Q: The target is a ribosomal protein S18 acetylase RimI-like enzyme from Rhizobiaceae.

Its sequence is: MTARPIQTGAPVAIEYLETYPNLIHVCASWSFGQWGCQSDGSYEQTTREFEAATKSSMPLTLIATQDGKPVGMITLGEHDFEGRPDLSPWLKSLYVHPFHRNKGIASLLIEGLEHEALRLGCKSLYLTTEDAKYLYEKSGWKEIDRVRTPYGEAALMKKVLPTIALA

The starting minibinder is: MSKAKKVFEELEKLDESYLLYPYVYEARKSLTKEERKELVRLLAKSPNPYLQEIAKNFAKVVKKE

Predicted complex (target, then binder):
């Protein structure tokens, strides 16, 4: 049985970073370029964080690929927003290459991450977002607070994952 | 031609490549701070939105270091 995302052009696949270690530098560059440069982190530290990605536990990074090339990423992590260390786990590091945006890739990555969170036994997910609240609301996420992050004012959002009924 | 201009020309050849961020951060290691500033200016003038995004973010790195 095949899940069929809506695609334009070549199919987009969702894959584990763990199986493509030569793409760690791409993910680290995207993450540092978007967020790390605005905080006390370094490119080298960001690289080490992506090097830790697994399939079997957190942290877990998914890559969207098209024509064998990475076009986006997303991470499921134990920790993210320092203002709420009591919350776990987190959707973080969502990035889609600028030339591939508005084509449903972010939604595929979010869906893939939620599926992996369910597989790993998570009951809820958290994220912060500065300007994409509507994207997440359409997927059933709810704002539970507004917070200040190193990247600006953000919505803190939560999604309660569905209970899987076993037949 | 300056080192910054040579790096910029290589980035233009990569265009839409997912390699642009890794290339910039690796090339940064061989540039002086003034050459890094020149590269930011070149990237910022490009009509390519990915290079413009990189310029904004790289400027923060150059200023920080």
């Amino acid at each position: 049985m095949t899940a069929r995302p809506i695609q334009t052009g070549a199919p987009v696949a969702i894959e584990y970073l763990e199986t493509y270690p030569n793409l760690i530098h791409v993910c680290a560059s995207w993450s540092f370029g978007q967020w790390g440069c605005q905080s006390d982190g370094s490119y080298e530290q960001t690289t080490r964080e992506f090097e830790a990605a697994t399939k079997s536990s957190m942290p877990l990074t998914l890559i969207a690929t098209q024509d064998g090339k990475p076009v986006g990423m997303i991470t499921l992590g134990e920790h993210d927003f320092e203002g709420r260390p009591d919350l776990s786990p987190w959707l973080k590091s969502l990035y889609v290459h600028p030339f591939h945006r508005n084509k449903g890739i972010a939604s595929l990555l979010i869906e893939g991450l939620e599926h992996e969170a369910l597989r790993l036994g998570c009951k809820s997910l958290y994220l912060t977002t500065e300007d994409a609240k509507y994207l997440y609301e359409k997927s059933g996420w709810k704002e539970i607070d507004r917070v200040r992050t190193p990247y600006g004012e953000a919505a803190l959002m939560k999604k309660v994952l569905p209970t899987i009924a076993l037949a | 031609m300056s080192k910054a201009k040579k790096v910029f020309e290589e980035l233009e050849k990569l265009d839409e490549s997912y390699l642009l961020y890794p290339y910039v951060y690796e090339a940064r290691k061989s540039l002086t701070k003034e050459e890094r500033k020149e590269l930011v200016r070149l990237l910022a003038k490009s009509p390519n939105p990915y290079l413009q995004e990189i310029a904004k973010n790289f400027a923060k790195v150059v200023k920080k270091e």

A: Every structure and outcome here is computed rather than measured, resting on how a prediction model builds and rates the interface.

Q: How does the binder replacement Tyr21Met fare against that start?

A: It comes out ahead in the prediction and becomes the baseline. Tyr21, in the binder's second helix, lies against target Ser29 and Trp30 and hydrogen-bonds to target Gln34. Methionine instead meets target Gly33 and Cys37, small residues that may suit a flexible, nonpolar side chain.

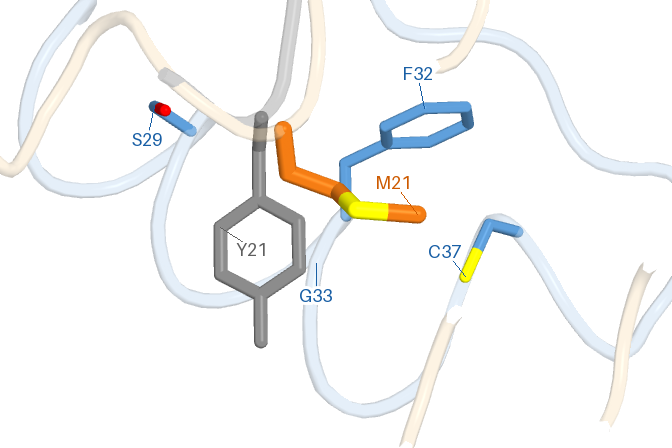
Tyr21Met, with the old binder overlaid on the new pose, shows the old side chain in gray, the new in orange, and target Ser29, Phe32, Gly33 and Cys37 in blue. Each close-up shows one of several predicted models, with close polar atoms joined by dashes; the text goes by what most predictions agree on, which may be fewer bonds.

Q: What about Ser17Glu/Tyr25Trp?

A: This candidate comes out far behind, so the baseline stands. Both positions are in the second helix. Ser17 has no steady partner, whereas Glu17 reaches target His97, Phe99 and His100. Trp25 keeps the tyrosine's contact with target Phe32 but trades Cys37 for Ser29, Gly33 and Tyr43. The binder shifts and its Met21 also leaves target Cys37, so the new contacts may come with a poorer overall fit.

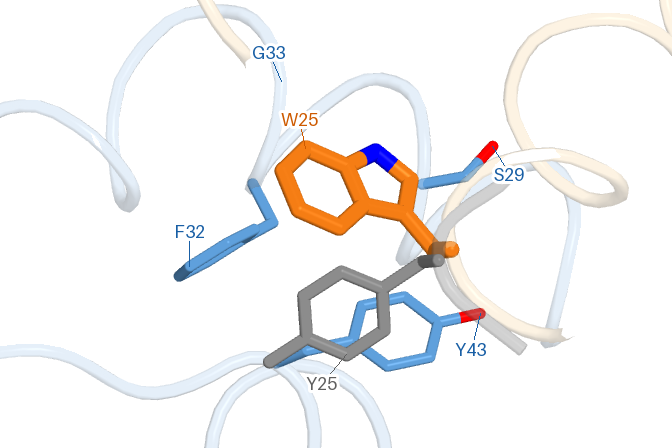
Tyr25Trp beside target Ser29, Phe32, Gly33 and Tyr43, with the old binder overlaid on the new pose.

Q: And Lys5Glu/Ser17Glu/Met21Trp/Tyr25Trp?

A: The prediction puts it far ahead, and all four replacements enter the baseline. Glu17 gains a hydrogen bond to target His97. Trp21 covers target Gly33 and Cys37, and Trp25 target Phe32 and Cys37, as their smaller predecessors do. Position 5, in the first helix, has no steady target contact either way. Only Lys5Glu and Met21Trp distinguish this from the previous candidate, so the broad ring at 21 may hold the binder in place, though its effect is not isolated.

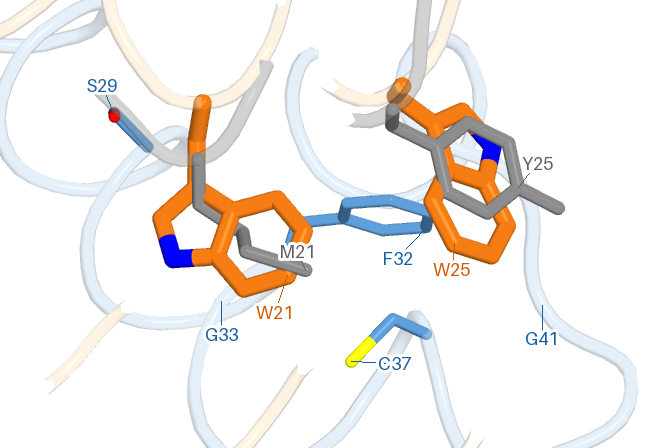
Met21Trp/Tyr25Trp with target Ser29, Phe32, Gly33, Cys37 and Gly41.

Q: What does Leu19Lys/Val24Leu do?

A: It comes out ahead, and both replacements are carried forward. Neither second-helix position steadily touches the target, before or after. Elsewhere, binder Trp21 gains target Phe32, and binder Asn57 settles against target Gly33. That suggests an indirect adjustment of how the helices sit, which either replacement could cause.

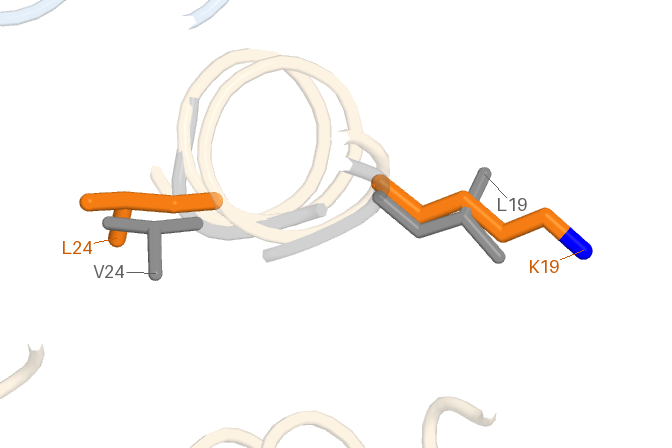
Leu19Lys/Val24Leu, with no target residue near enough to be drawn.

Q: How does Glu17Asp/Trp21Tyr/Val61Lys/Lys64Phe compare?

A: It falls far behind the baseline. Asp17 keeps the hydrogen bond to target His97 but no longer rests against it, and Tyr21 retains target Gly33 while losing Phe32 and Cys37. In the binder's fourth helix, Lys61 only grazes target Cys37, where valine sits closely, and Phe64 loses lysine's faint contacts. Thinner packing overall is a plausible cause.

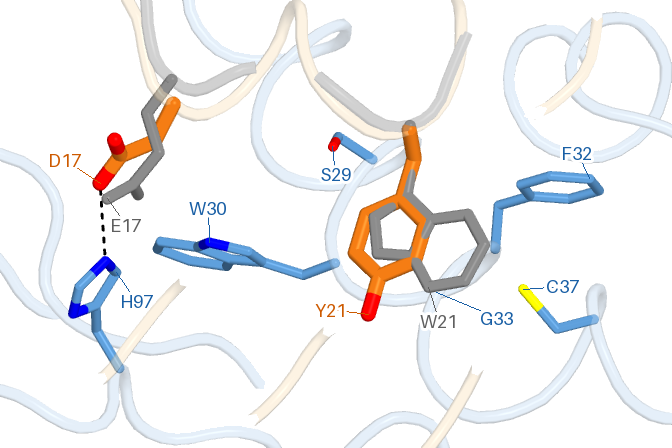
Glu17Asp/Trp21Tyr among target Trp30, Phe32, Gly33, Cys37 and His97.

Q: What happens with Pro22Ala/Trp25Tyr?

A: The pair comes out behind in the prediction. Binder position 22 still touches target Tyr43, and position 25 still touches target Phe32 and Cys37, although binder Tyr50 loses target Trp30. The smaller side chains may cover the same partners less fully, but their effects cannot be separated.

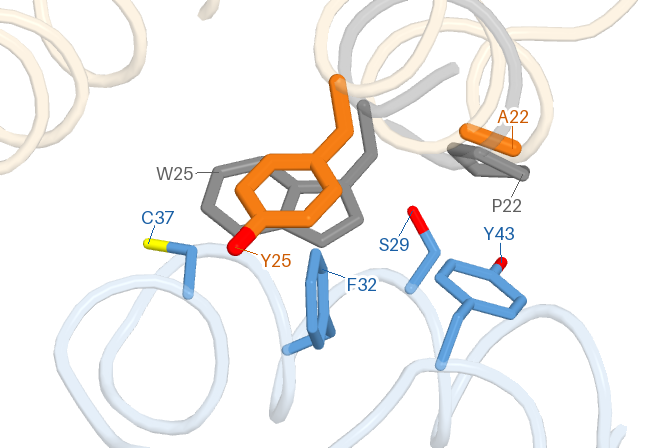
Pro22Ala/Trp25Tyr next to target Ser29, Phe32, Cys37 and Tyr43.

Q: Where does Glu17Ser/Tyr18Phe/Tyr50Gln/Glu53Asp land?

A: Far behind the baseline. Ser17 hydrogen-bonds to target Trp30 instead of His97, while Phe18 keeps the tyrosine's contacts. In the binder's fourth helix, Gln50 loses target Trp30 but gains Phe99 and a hydrogen bond to His97. Asp53 preserves the salt bridge to target Arg101, yet loses Tyr95 and Pro98, probably because it is one carbon shorter than glutamate. No single replacement can be blamed.

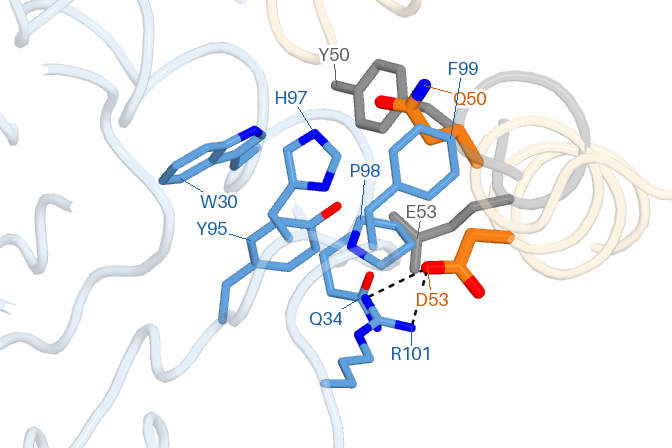
Tyr50Gln/Glu53Asp with target Trp30, Tyr95, His97, Pro98, Phe99 and Arg101.

Q: What about Glu17Met alone?

A: The prediction places it far behind. Methionine gives up glutamate's hydrogen bond and close contact with target His97, lying against Trp30 and Pro98 instead. Binder Tyr50 and Glu53 lose those same two target residues, respectively, so methionine may be intruding on its neighbours.

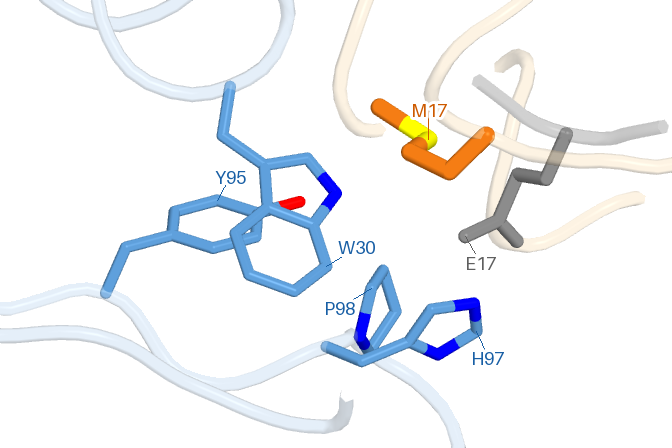
Glu17Met near target Trp30, Tyr95, His97 and Pro98, with the old binder overlaid on the new pose.

Q: And Trp21Lys?

A: That candidate comes out far behind. Tryptophan spans target Phe32, Gly33 and Cys37, whereas lysine hydrogen-bonds to target Tyr95, with the binder in a different pose. Glycine leaves a flat spot on a helix, which a broad ring probably covers much better than a slender, charged chain.

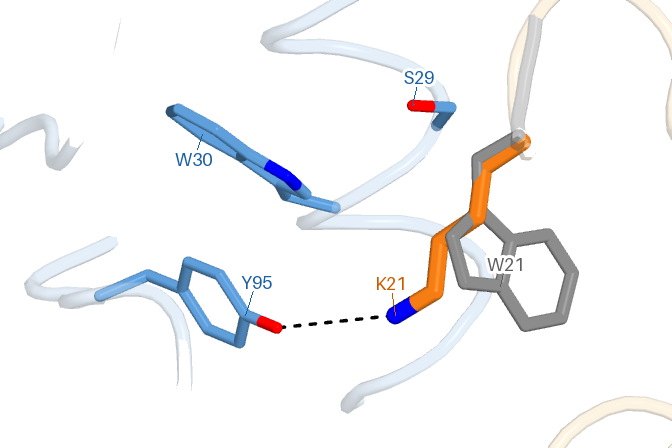
Trp21Lys with target Ser29, Trp30 and Tyr95, with the old binder overlaid on the new pose.

Q: How does Pro49Ile/Tyr50Gln/Asn57Thr/Val61Ile fare?

A: It ends up far behind. All four sit in the fourth helix, where Ile49 and Ile61 keep the existing contacts with target Phe99 and Cys37. Gln50 trades target Trp30, His97 and Pro98 for Phe99. Thr57 touches target Gln38 but lacks asparagine's hydrogen bonds to the target's Gly33 backbone and Gln34. Binder Glu53 also loses target Tyr95 and Pro98, suggesting that much of this helix fits less well.

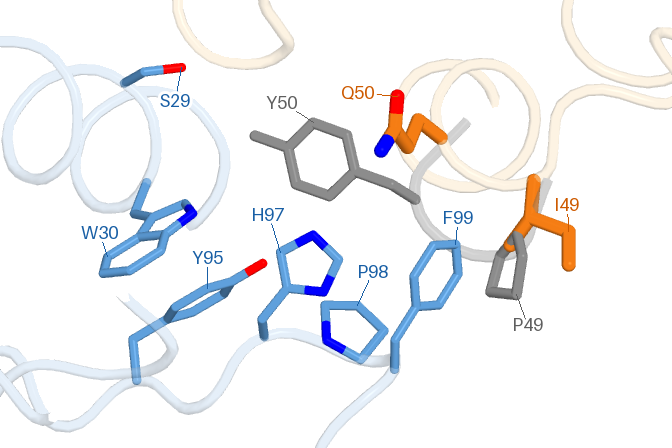
Pro49Ile/Tyr50Gln beside target Trp30, Tyr95, His97, Pro98 and Phe99.

Q: What comes of Pro22Glu/Lys64Pro?

A: It comes out behind. Glu22 keeps proline's contact with target Tyr43, while Pro64 loses lysine's glancing touch on target Gln38 and Pro150. These small changes explain little. Proline generally suits the start of a helix better than later turns, so backbone effects may contribute.

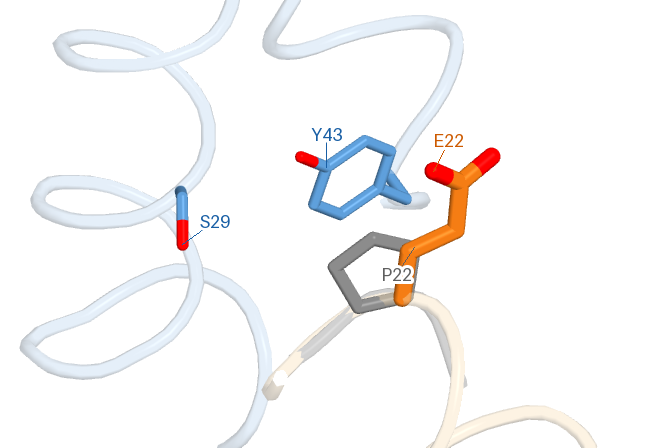
Pro22Glu alongside target Ser29 and Tyr43.

Q: What does Glu17Thr do?

A: It puts the design far behind in the prediction. Like glutamate, threonine touches and hydrogen-bonds to target His97, so that bond alone is not enough. Binder Trp21 loses target Phe32, and binder Asn57 no longer nestles against target Gly33. Glutamate's reach or charge may help preserve the wider fit.

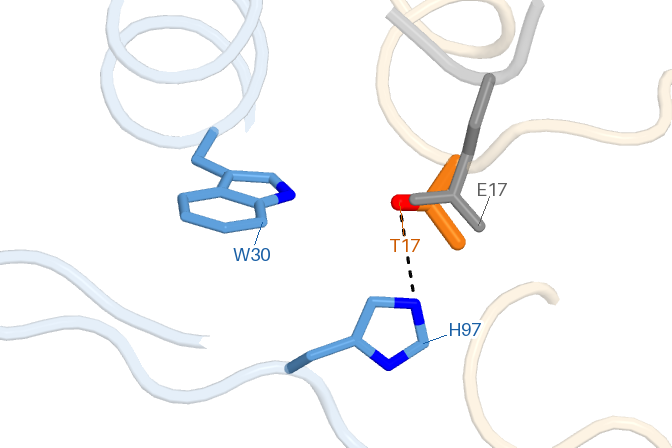
Glu17Thr with target Trp30 and His97.

Q: And Tyr18Phe by itself?

A: It comes out about level, and the baseline keeps Tyr18. Either ring, in the second helix, lies against target His25 and Val26. The hydrogen bond to target Ser29 comes from the binder's backbone, so the tyrosine hydroxyl appears dispensable.

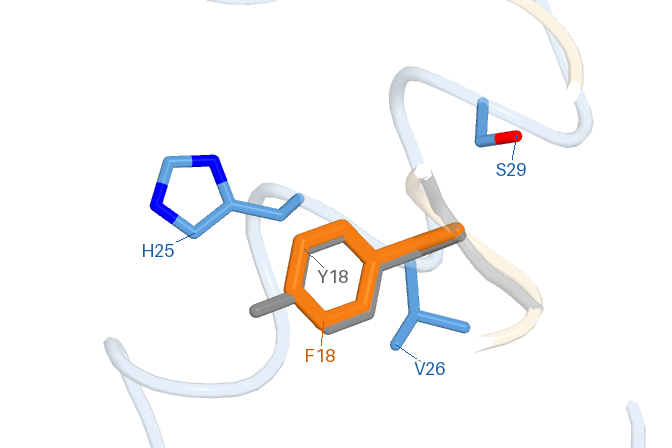
Tyr18Phe next to target His25, Val26 and Ser29.

Q: How about Trp25Pro/Lys60Tyr?

A: This candidate falls far behind. In the baseline, Trp25 meets target Phe32 and Cys37, and Lys60, in the fourth helix, meets target Gln38. The altered binder cannot be placed reliably, so its contacts are unknown. Proline removes a large ring and could disrupt the second helix, but Tyr60 may also contribute.

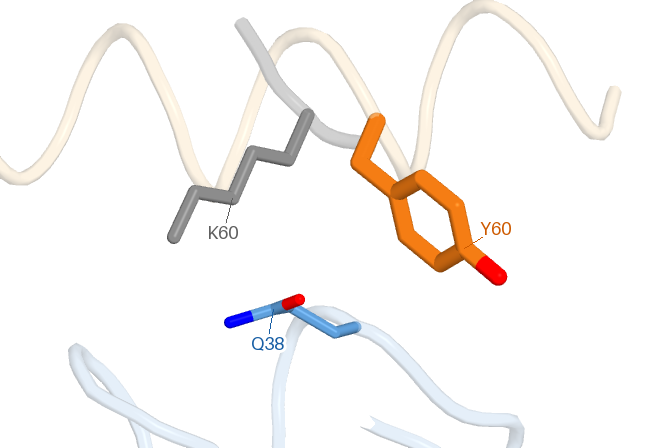
Lys60Tyr with target Gln38.

Q: Where does Glu17His/Pro49Ile come out?

A: Far behind in the prediction. His17 leaves target His97 to hydrogen-bond with target Trp30 and touch Tyr95. Ile49 adds target Pro98 to proline's contact with Phe99. Meanwhile, binder Tyr50 loses target Trp30 and binder Glu53 loses target Pro98, so the new contacts may be displacing established ones.

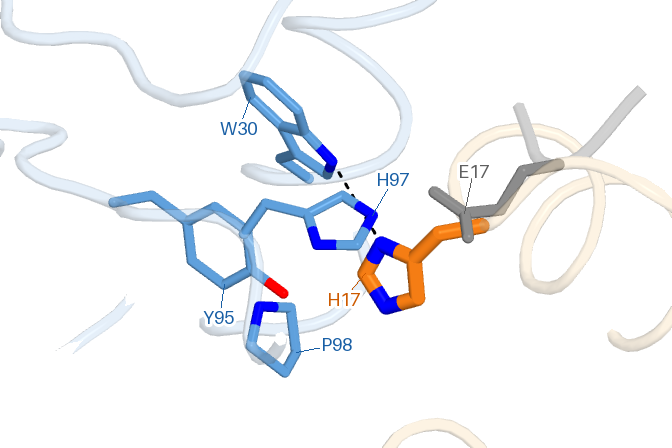
Glu17His among target Trp30, Tyr95, His97 and Pro98.

Q: What happens with Asn57Phe/Lys64Arg?

A: The pair lands far behind. Phe57 touches target Gln34, but its ring cannot make asparagine's hydrogen bonds to that residue and the target's Gly33 backbone. Arg64 gains a hydrogen bond to the backbone of target Gln38, while binder Lys60 loses contact there. Losing the amide at 57 is a likely cost, though it is not isolated.

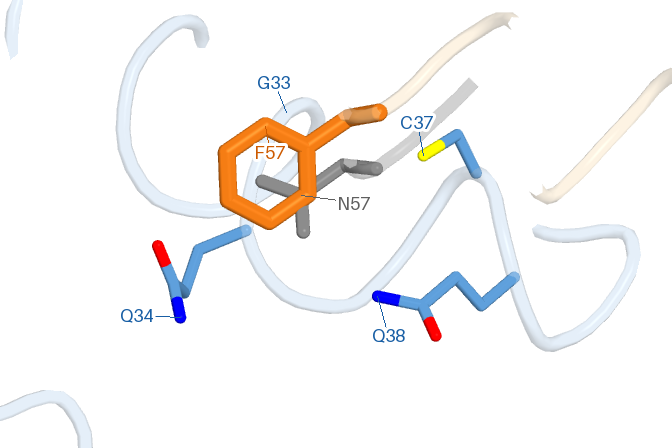
Asn57Phe beside target Gly33, Gln34, Cys37 and Gln38.

Q: And Tyr18Ala/Pro49Met/Asn57Val/Val61Ile?

A: The prediction leaves it far behind the baseline. Binder Ala18, Met49 and Ile61 keep their predecessors' partners, though alanine offers much less surface. Val57 loses asparagine's hydrogen bonds and only brushes target Gly33, Cys37 and Gln38. Binder Tyr50 also parts from target Trp30, and binder Glu53 from target Tyr95, so several losses may add up.

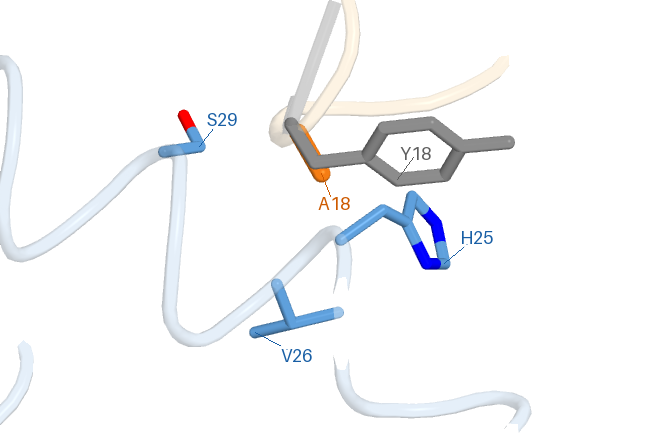
Tyr18Ala with target His25, Val26 and Ser29.

Q: How does Glu17Ser/Pro22Ala compare?

A: It comes out far behind. Ser17 loses target His97 and finds no steady partner, while Ala22 still meets target Tyr43. Binder Glu16 gains a salt bridge to target Lys69 and contacts with His97 and Phe99. These apparently do not compensate, as binder Trp21, Tyr50 and Asn57 all lose some packing too.

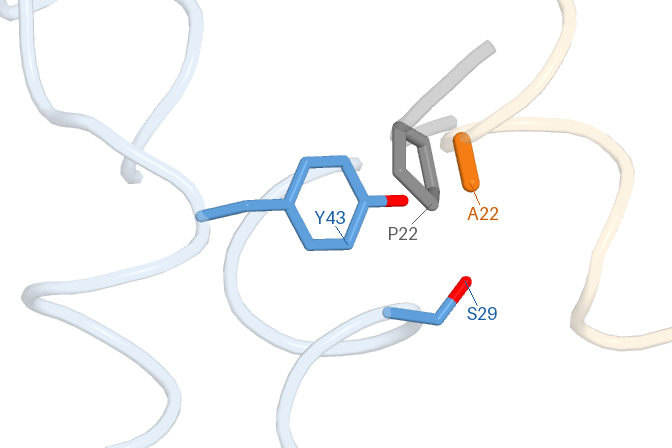
Pro22Ala near target Ser29 and Tyr43.

Q: What about Glu17Leu?

A: It comes out behind the baseline. Leucine lies against target His97 and Pro98 without glutamate's hydrogen bond. Binder Tyr50 trades target Trp30 and Pro98 for Phe99, and binder Trp21 loses target Phe32. The setback is smaller than with methionine or threonine, a difference the contacts do not clearly explain.

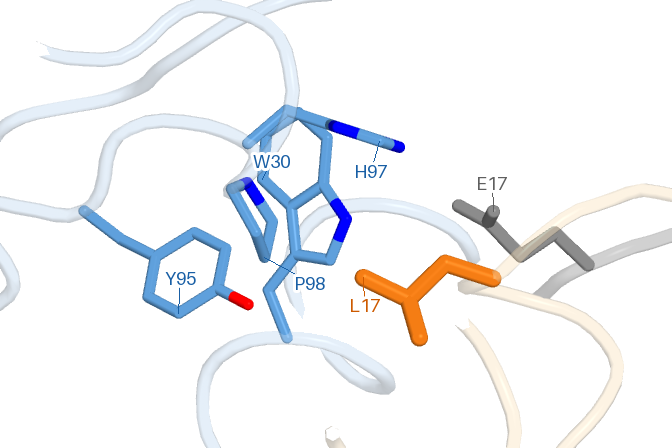
Glu17Leu alongside target Trp30, Tyr95, His97 and Pro98.

Q: Which design is best overall?

A: The baseline reached with Leu19Lys/Val24Leu, which differs from the start by Lys5Glu/Ser17Glu/Leu19Lys/Tyr21Trp/Val24Leu/Tyr25Trp. It comes out far ahead of the starting design, with a confidently predicted interface, though whether it really binds is unknown.

Its sequence is: MSKAEKVFEELEKLDEEYKLWPYLWEARKSLTKEERKELVRLLAKSPNPYLQEIAKNFAKVVKKE

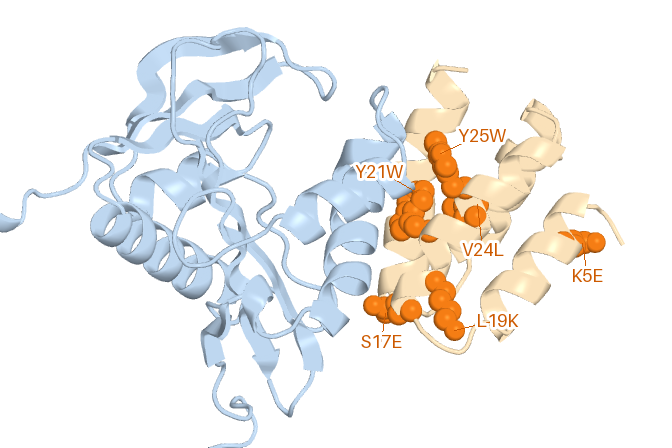
The whole final complex, with the target in pale blue, the binder in pale orange and the side chains that differ from the start as orange spheres.

Q: What does this target want from a binder?

A: The predictions favor broad aromatic side chains over target Phe32, Gly33 and Cys37, supplied by binder Trp21 and Trp25 together. They also favor glutamate at binder position 17, against target His97, over every single replacement tried there. Context matters, since Glu17 and Trp25 come out far behind in the candidate that retains Lys5 and Met21. Binder position 18 accepts tyrosine or phenylalanine against target His25 and Val26, and binder Pro22 sits against target Tyr43.

On the binder's fourth helix, the evidence comes from combined replacements and is less specific. The favored arrangement has aromatic Tyr50 against target Trp30, His97 and Pro98, and a long acidic Glu53 reaching both target Tyr95 and Arg101. The amide of binder Asn57 hydrogen-bonds to target Gly33 and Gln34. Binder Pro49, Lys60 and Val61 complete the interface against target Phe99, Gln38 and Cys37, respectively.

The predictions disfavor lysine at binder position 21, along with combinations that put proline at 25, remove the ring at 50, shorten the acid at 53 or replace the amide at 57. They tend to favor keeping both helices seated together over adding contacts at a neighbour's expense.